User: The target is N-acetylmuramoyl-L-alanine amidase.

Target sequence: MPAGYTLDKNNVPYKKETGYYTVANVKGNNVRDGYSTNSRITGVLPNNATIKYDGAYCINGYRWITYIANNGQRCYIATGEVDKAGNRISSFGNFSAL

Starting nanobody, numbered sequentially along the chain: DVQLVESGGGSVQAGGSLRLSCAASGKTSSIAVMGWFRQAPGKEREGVAAGLWFDGSTYYADSVKGRFTVSLDNAENTVYLQMNSLKPEDTALYYCAAIDSRRRSSSPPPDFYYWGQGTQVTVSS

Structure prediction before any mutation:
């Protein structure tokens, strides 16, 4: 389990974390309704777009951020690949505090 | 098959406004997400805005947030990009593009499969 994460009620590694994520991918970043690449795509965050997130999951080979969209729906974005131990292998954007 | 056709481009002075349209035809029920992209000469194509075809979830690049607004008219199969407070830096060829709901994407980058031909926007100082 990655450092700083705890298992939630569904045994998924979760961390309550607030921050900003800025996409660094010319194609953008899929926004989904779950923390899987099989989850339904509900939007796209364009390159150089920034979103404020309120939590993170480490599951299904990725580190995900999560936030509530303007329409009230919980959204998830895969932000980078992780290994089996939860160590970051890659990043699809940049993180900043505040 | 989906066809996308942009219109509404043109020349405008800095501070002005333009409204782009992207009309979709063909099997439009397969559209999940519409996006607007732009490419200025000598620069990489960049996303400027995207939204769900059927609701109001919209996202903007930081450089256009507060100035550009996407709206959707599902009855007319058309997406709009309202561009206000235009700057010379907004000069570009603007494209609309769409994600097909029937195509699975197993990766985090989006797969914008359908593309329009583009419409030119020129903002003079």
């Amino acid at each position: 389990m990655p450092a700083g994460y705890t298992l939630d009620k569904n045994n998924v590694p979760y961390k309550k974390e607030t921050g900003y994520y800025t996409v660094a991918n010319v194609k953008g970043n899929n926004v989904r309704d779950g923390y899987s690449t099989n989850s339904r795509i509900t939007g796209v965050l364009p390159n150089n777009a920034t979103i404020k997130y309120d939590g993170a999951y480490c599951i299904n080979g990725y580190r995900w951020i999560t936030y509530i969209a303007n329409n009230g729906q919980r959204c998830y974005i895969a932000t980078g690949e992780v290994d089996k131990a939860g160590n970051r292998i890659s990043s699809f954007g940049n993180f900043s505090a505040l | 098959d989906v066809q996308l056709v942009e219109s509404g481009g043109g020349s405008v002075q800095a501070g002005g406004s333009l409204r782009l349209s992207c009309a979709a035809s063909g099997k439009t029920s397969s559209i999940a997400v519409m996006g607007w992209f732009r490419q200025a000469p000598g620069k990489e194509r960049e996303g400027v805005a995207a939204g769900l075809w059927f609701d109001g979830s919209t996202y903007y690049a930081d450089s256009v947030k507060g100035r550009f607004t996407v709206s959707l008219d599902n009855a007319e199969n058309t997406v709009y990009l309202q561009m206000n407070s235009l700057k010379p830096e907004d000069t570009a060829l603007y494209y609309c593009a769409a994600i097909d709901s029937r195509r699975r994407s197993s990766s985090p980058p989006p797969d914008f499969y359908y593309w329009g031909q583009g419409t030119q926007v020129t903002v003079s100082s």

Advisor: All structures and binding effects discussed here are inferred by computation, not observed.

User: The first step puts alanine in place of Pro109 and lysine in place of Pro110, in the nanobody's CDR3. The starting design has no reliable placement on the target, so neither proline has known contacts. What would you anticipate?

Advisor: A predicted decline. The variant cannot be placed reliably either, so no contacts explain it. The starting design remains the parent, the best so far on which each step builds.

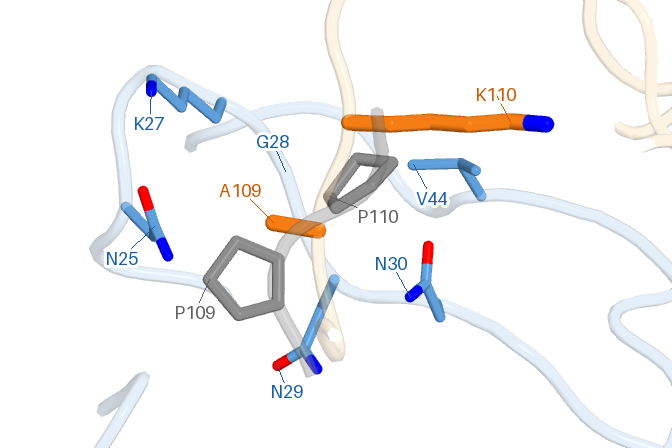
Alanine in place of Pro109 and lysine in place of Pro110 near target Lys27, Asn30 and Val44, with old side chains gray, new ones orange and target residues blue. The close-ups each come from a single predicted structure, whose polar contacts are dashed; some don't hold up in repeat predictions, and the text doesn't count them.

User: Would aspartate in place of Ser105 and leucine in place of Pro110, both CDR3 sites without known contacts, make binding worse or better?

Advisor: Worse, by prediction. The binding position stays uncertain, and the two mutations cannot be judged separately.

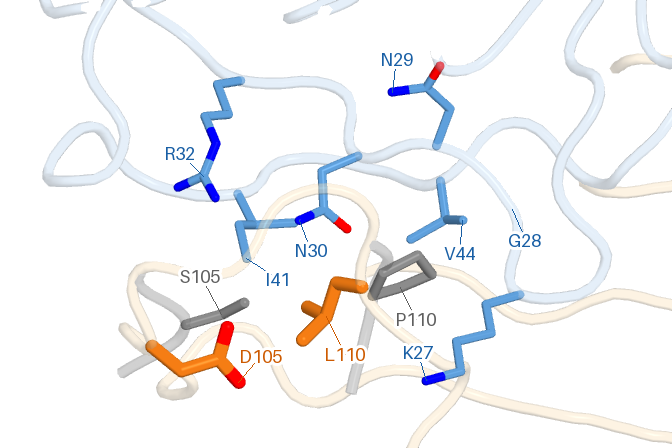
Aspartate in place of Ser105 and leucine in place of Pro110, with target Asn30, Arg32 and Val44.

User: Is binding lost with phenylalanine in place of Tyr59 in CDR2 and valine in place of Ser106 in CDR3? Neither has an established partner.

Advisor: Yes, computed binding declines. Both mutations remove a hydroxyl, but there is no dependable structure to show whether that matters.

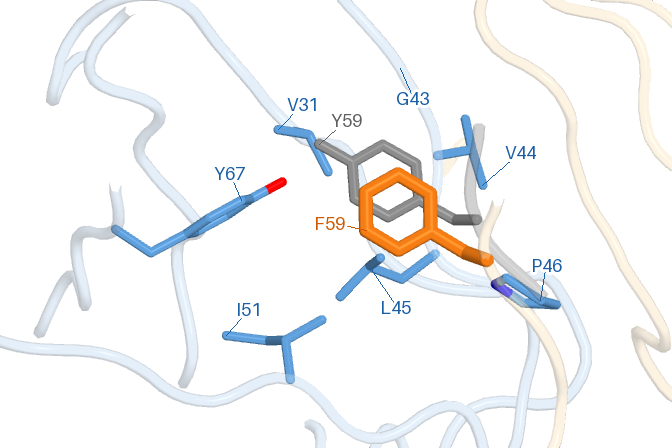
Phenylalanine in place of Tyr59, with target Val44, Leu45 and Pro46.

User: What is your verdict on glycine in place of Pro108, another CDR3 residue with unknown contacts?

Advisor: Unfavourable; predicted binding goes down. The complex remains unresolved, though glycine may make the loop more flexible and costlier to order.

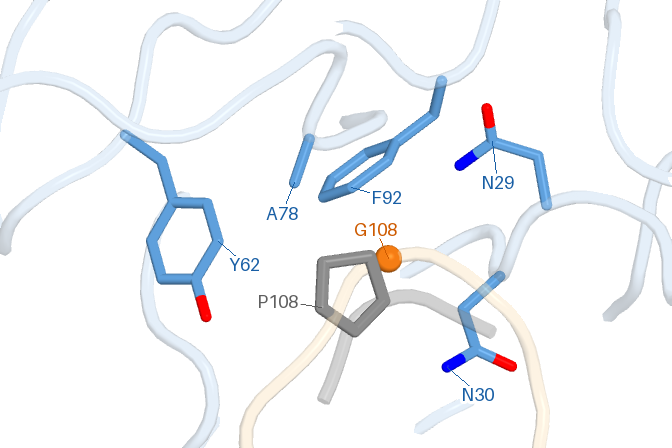
Glycine in place of Pro108, with target Asn30, Tyr62 and Phe92.

User: Does serine in place of Pro108, with tyrosine in place of Phe112 farther along CDR3, hurt? Their partners are likewise unknown.

Advisor: Yes, it is expected to hurt. No trustworthy interface emerges to explain why.

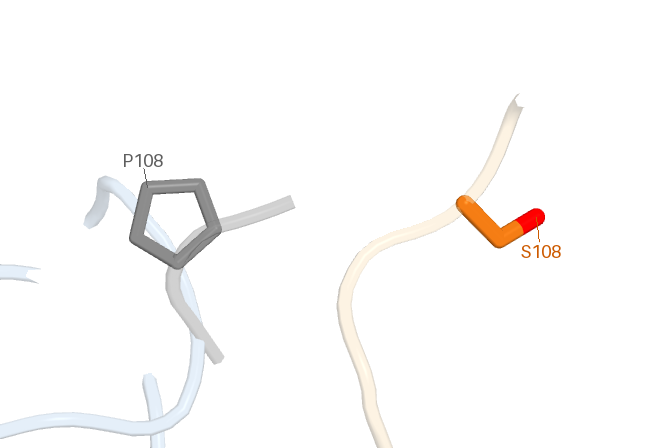
Serine in place of Pro108, with the old binder laid onto the new pose and no target residue near enough to draw.

User: Do tryptophan in place of Leu52 and glycine in place of Tyr59, CDR2 sites with no assigned contacts, compromise binding relative to the parent?

Advisor: Yes, modelled binding is weaker. The nanobody still has no settled position, leaving the cause open.

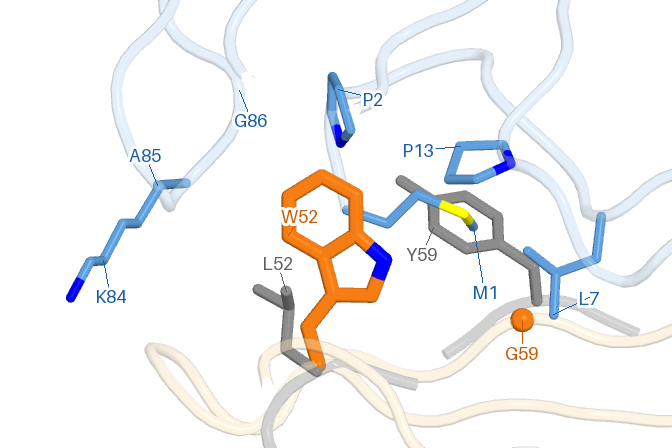
Tryptophan in place of Leu52 and glycine in place of Tyr59, with the old binder laid onto the new pose near target Met1, Pro2 and Lys84.

User: What would you anticipate from histidine in place of Phe54 and asparagine in place of Tyr59, again CDR2 sites without known partners?

Advisor: A predicted improvement, and this becomes the parent. The nanobody now has a credible position. Its Asn59 hydrogen-bonds to the backbone of target Val44 and rests against Val44 and Leu45, while its His54 makes no consistent contact. A short amide plausibly suits the exposed backbone of this target strand, although the step does not separate the two mutations.

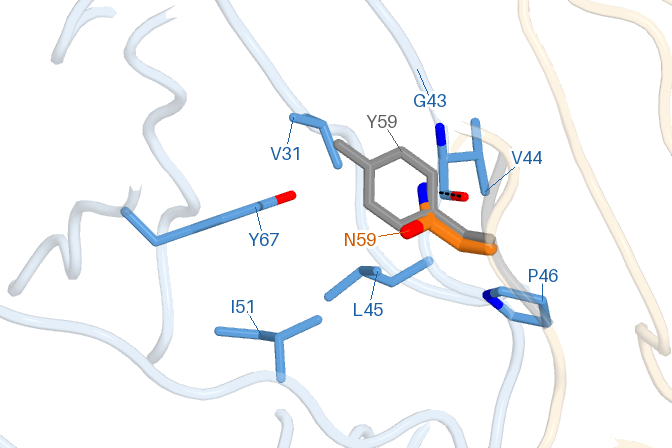
Asparagine in place of Tyr59, with target Val44, Leu45 and Pro46.

User: In this parent, Leu52 touches target Thr42, and Pro110 lies against target Lys27, Gly28, Asn29, Asn30 and Val44. Would glutamine in place of Leu52 and threonine in place of Pro110 be worse or better?

Advisor: Much worse, by prediction. The defined binding position disappears. Losing the proline's broad contact is a plausible cause, but the glutamine could contribute.

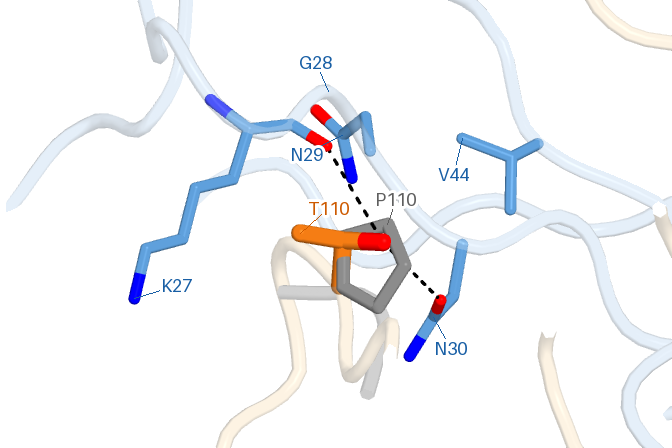
Threonine in place of Pro110, with target Lys27 to Asn30 and Val44.

User: Is binding lost with just tyrosine in place of Pro110, on that same patch?

Advisor: Yes, predicted binding falls sharply, and the placement becomes unreliable. This isolates position 110. Proline's compact ring probably fits the patch and holds the loop in shape in a way that bulky tyrosine cannot.

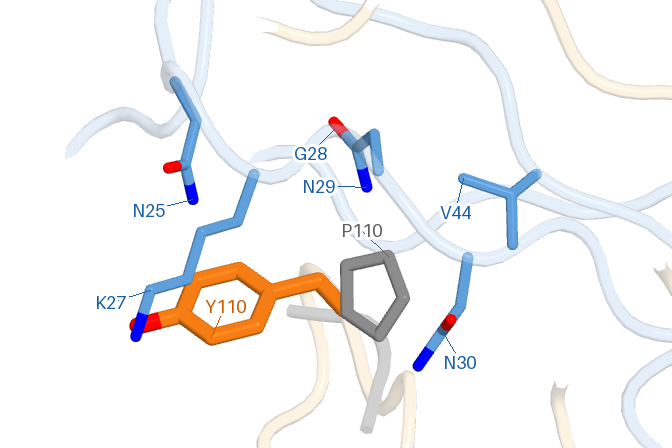
Tyrosine in place of Pro110, with target Lys27, Asn30 and Val44.

User: Phe112 leans on target Val44. What is your verdict on proline in place of Phe112?

Advisor: Strongly unfavourable; computed binding drops, with no dependable complex left. Proline removes the aromatic ring covering that hydrophobic valine and restricts the backbone, and either effect could be responsible.

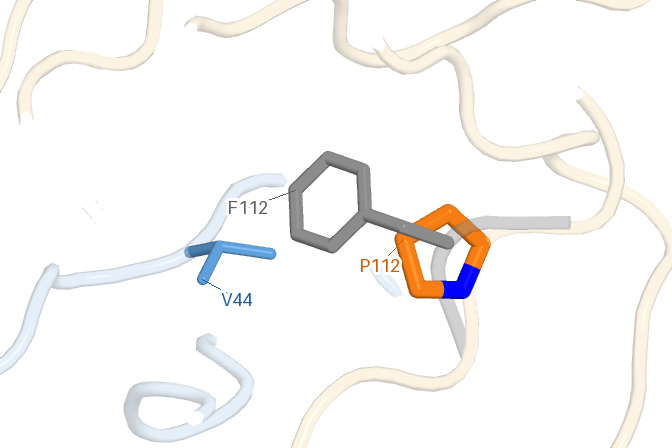
Proline in place of Phe112, with target Val44.

User: The backbone of Ser105 hydrogen-bonds to target Arg32, and that of Ser107 to target Asn30 and Arg32. Does tyrosine in place of Ser105, with aspartate in place of Ser107, hurt?

Advisor: Yes, it is predicted to hurt, and the docking becomes uncertain. Aspartate might seem a natural partner for arginine, but the existing bonds use the nanobody's backbone. Larger side chains may disturb that close approach.

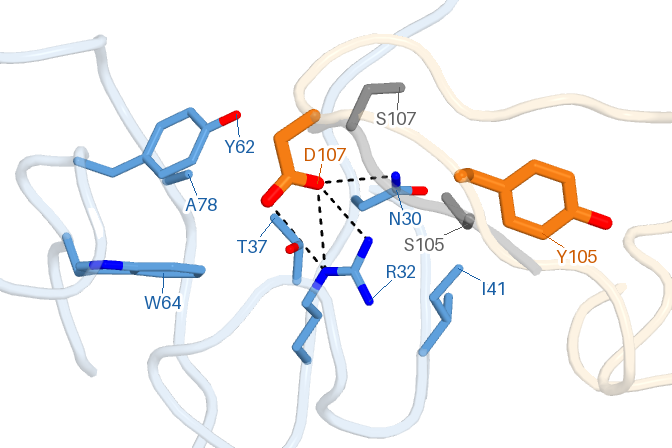
Tyrosine in place of Ser105 and aspartate in place of Ser107, with target Asn30, Arg32 and Thr37.

User: Asn59 contacts target Val44 and Leu45, and Phe112 also meets Val44. Do tyrosine in place of Asn59 and tyrosine in place of Phe112 compromise binding?

Advisor: Yes, severely in the prediction, and no clear arrangement survives. Restoring the original tyrosine at 59 removes the amide that bonds to the target strand, though the added hydroxyl at 112 may also matter.

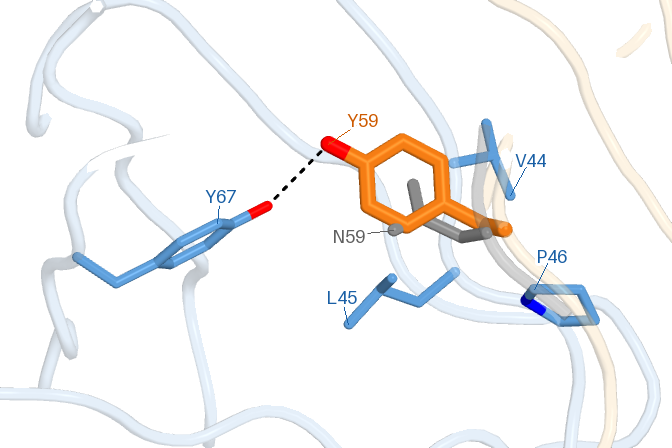
Tyrosine in place of Asn59, with target Val44, Leu45 and Pro46.

User: Pro108 hydrogen-bonds through its backbone to target Asn30 and nestles against target Tyr62, Ala78 and Phe92. What would you anticipate from serine in place of Pro108 alone?

Advisor: A predicted decline, with the placement now in doubt. Serine lacks the rigid, nonpolar ring that suits those aromatic neighbours. That reading also fits the earlier result with glycine.

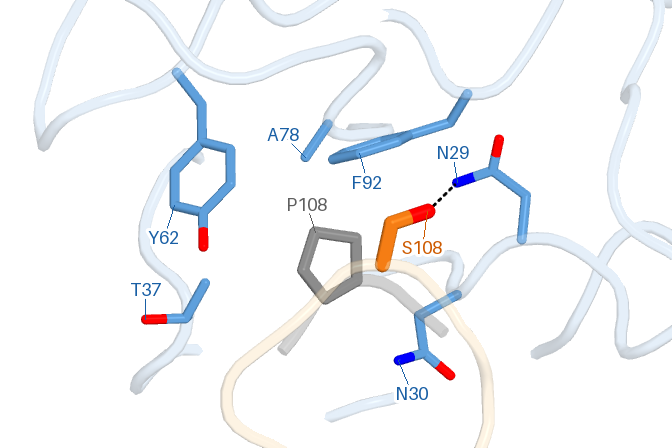
Serine in place of Pro108, with target Asn30, Tyr62, Ala78 and Phe92.

User: Would tyrosine in place of Asn59 be worse or better alongside aspartate in place of Ser105? The old residues bond to target Val44 and Arg32, respectively.

Advisor: Worse, by prediction, and again without a reliable complex. Both pairings that restore Tyr59 fare poorly, which suggests the asparagine matters without isolating it.

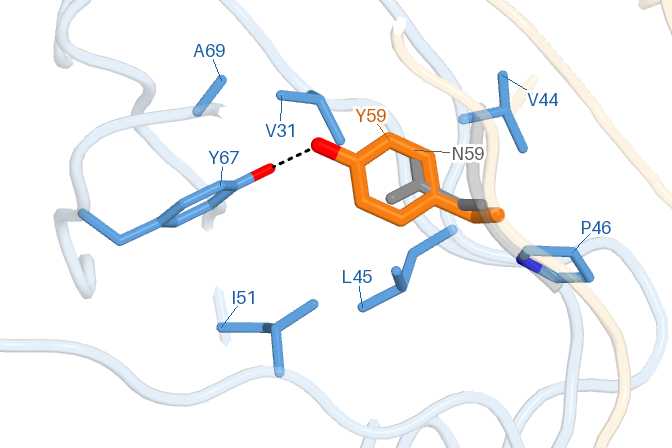
Tyrosine in place of Asn59, with target Val31, Val44 and Leu45.

User: At those same two contact points, is binding lost with methionine in place of Asn59 and asparagine in place of Ser105?

Advisor: Yes, modelled binding declines steeply and the position is no longer defined. Methionine could lie against the target's valine and leucine, but it cannot donate the amide's hydrogen bond. The mutation at 105 may share the blame.

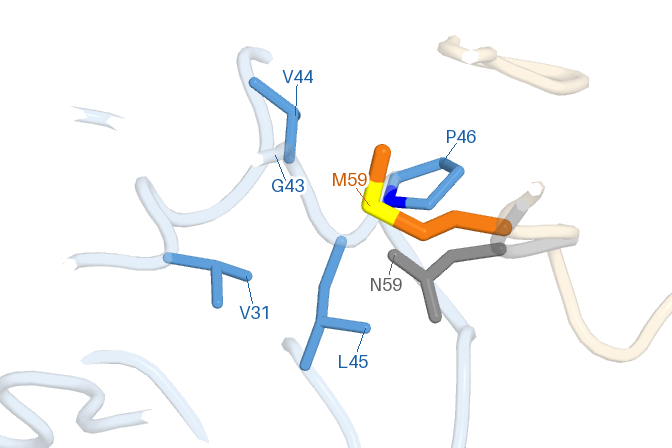
Methionine in place of Asn59, with the variant laid onto the earlier design's pose beside target Val44 and Leu45.

User: Pro109 touches target Lys27, and its backbone hydrogen-bonds to target Asn30. What is your verdict on histidine in place of Pro109?

Advisor: Strongly favourable; predicted binding goes up, making this the parent. His109 keeps the Lys27 contact and the Asn30 bond, reaches target Asn25 and Phe92, and hydrogen-bonds to the backbone of target Gly28. Its ring probably succeeds by combining a flat packing surface with a well-placed polar nitrogen. The neighbouring Pro108 gives up one bond to target Asn30 and its contact with target Ala78, apparently a small price.

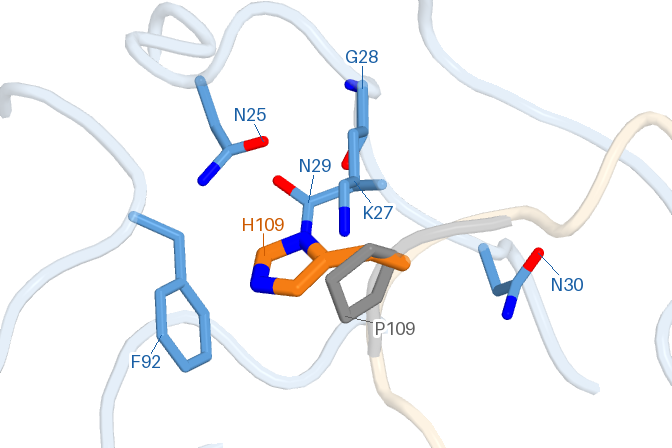
Histidine in place of Pro109, with target Asn25, Lys27, Gly28, Asn30 and Phe92.

User: His109 now engages target Asn25, Lys27, Gly28, Asn30 and Phe92. Does arginine in place of His109 hurt?

Advisor: Yes, it is expected to hurt. Arg109 retains the backbone bond to target Asn30 and touches Phe92, but loses Asn25, Lys27 and Gly28. Pro108 regains target Ala78, which does not compensate. A long, flexible side chain seems to fit less well than the ring, and its positive charge may be unwelcome near target Lys27.

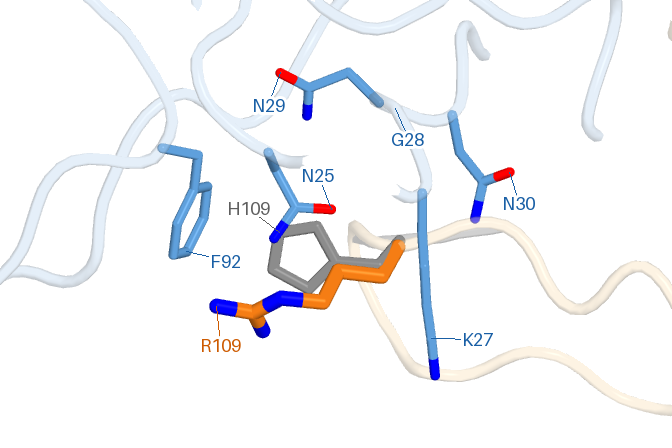
Arginine in place of His109, with target Asn25, Lys27, Gly28 and Phe92.

User: Pro108 meets target Asn30, Tyr62 and Phe92, while Pro110 covers target Lys27 to Asn30 and Val44. Do glutamine in place of Pro108 and lysine in place of Pro110 compromise binding?

Advisor: Yes, the predicted loss is large, and the nanobody can no longer be placed with confidence. Each proline has already proved sensitive to a single mutation, so losing both probably costs loop shape as well as packing.

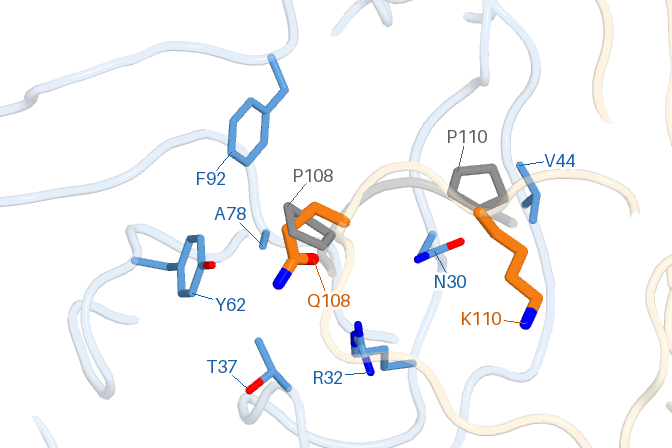
Glutamine in place of Pro108 and lysine in place of Pro110, with target Asn30, Val44, Tyr62 and Phe92.

User: Leu52 touches target Thr42, and the backbone of Ser106 hydrogen-bonds to target Thr37. What would you anticipate from serine in place of Leu52 and proline in place of Ser106?

Advisor: A predicted improvement, and both are kept. Ser52 hydrogen-bonds to the backbone of target Thr42, while Pro106 preserves the Thr37 bond. Elsewhere, the nanobody's Val33 gains contact with target Gly43, and its Asp55 backbone bonds to target Asn71. The small serine may let CDR2 sit closer, and proline may steady CDR3, but their contributions cannot be separated.

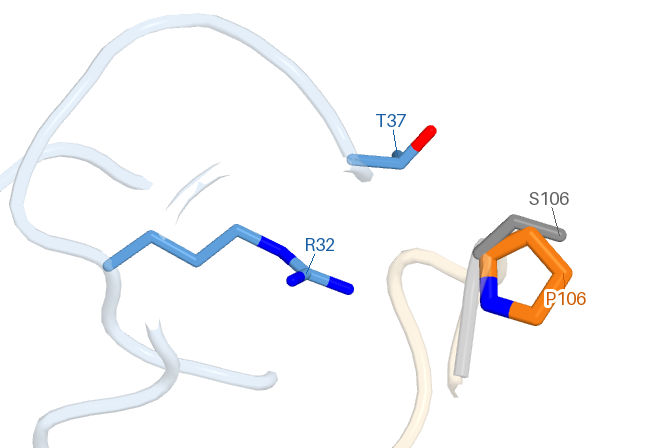
Proline in place of Ser106, with target Arg32 and Thr37.

User: Which design is best overall?

Advisor: That last one, carrying Ser52, His54, Asn59, Pro106 and His109. It is predicted to bind far better than the start, with a confidently modelled interface.

Final sequence: DVQLVESGGGSVQAGGSLRLSCAASGKTSSIAVMGWFRQAPGKEREGVAAGSWHDGSTNYADSVKGRFTVSLDNAENTVYLQMNSLKPEDTALYYCAAIDSRRRSPSPHPDFYYWGQGTQVTVSS

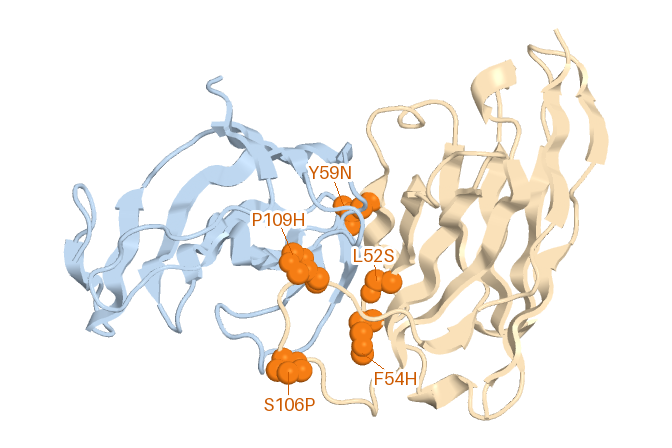
The whole final complex, with the target pale blue, the binder pale orange and side chains that differ from the start as orange spheres.

User: What does this target want from a binder?

Advisor: The predictions favour a firmly shaped CDR3 whose backbone, from Ser105 to His109, hydrogen-bonds to target Asn30, Arg32 and Thr37. They favour proline at 108 against target Tyr62 and Phe92, histidine at 109 reaching target Gly28, and proline at 110 over target Lys27 to Asn30. The small serines at 105 and 107 seem worth keeping, and proline is accommodated at 106.

Along the target strand from Thr42 to Leu45, they favour short polar side chains that bond to its backbone, namely Ser52 and Asn59, although both arrived in paired mutations. The nanobody's Phe112 and Val33 provide hydrophobic cover for target Val44. Around these, His54 rests on target Arg40, Asp55 bonds to target Asn71, and framework residues Asp62 and Lys65 engage target Asn48 to Thr50, though none of those contacts is tested alone.

The predictions argue against replacing Pro108 or Pro110, and against arginine at 109 or proline at 112. Less certainly, they disfavour larger residues at 105 and 107 and bulky or nonpolar ones at 59.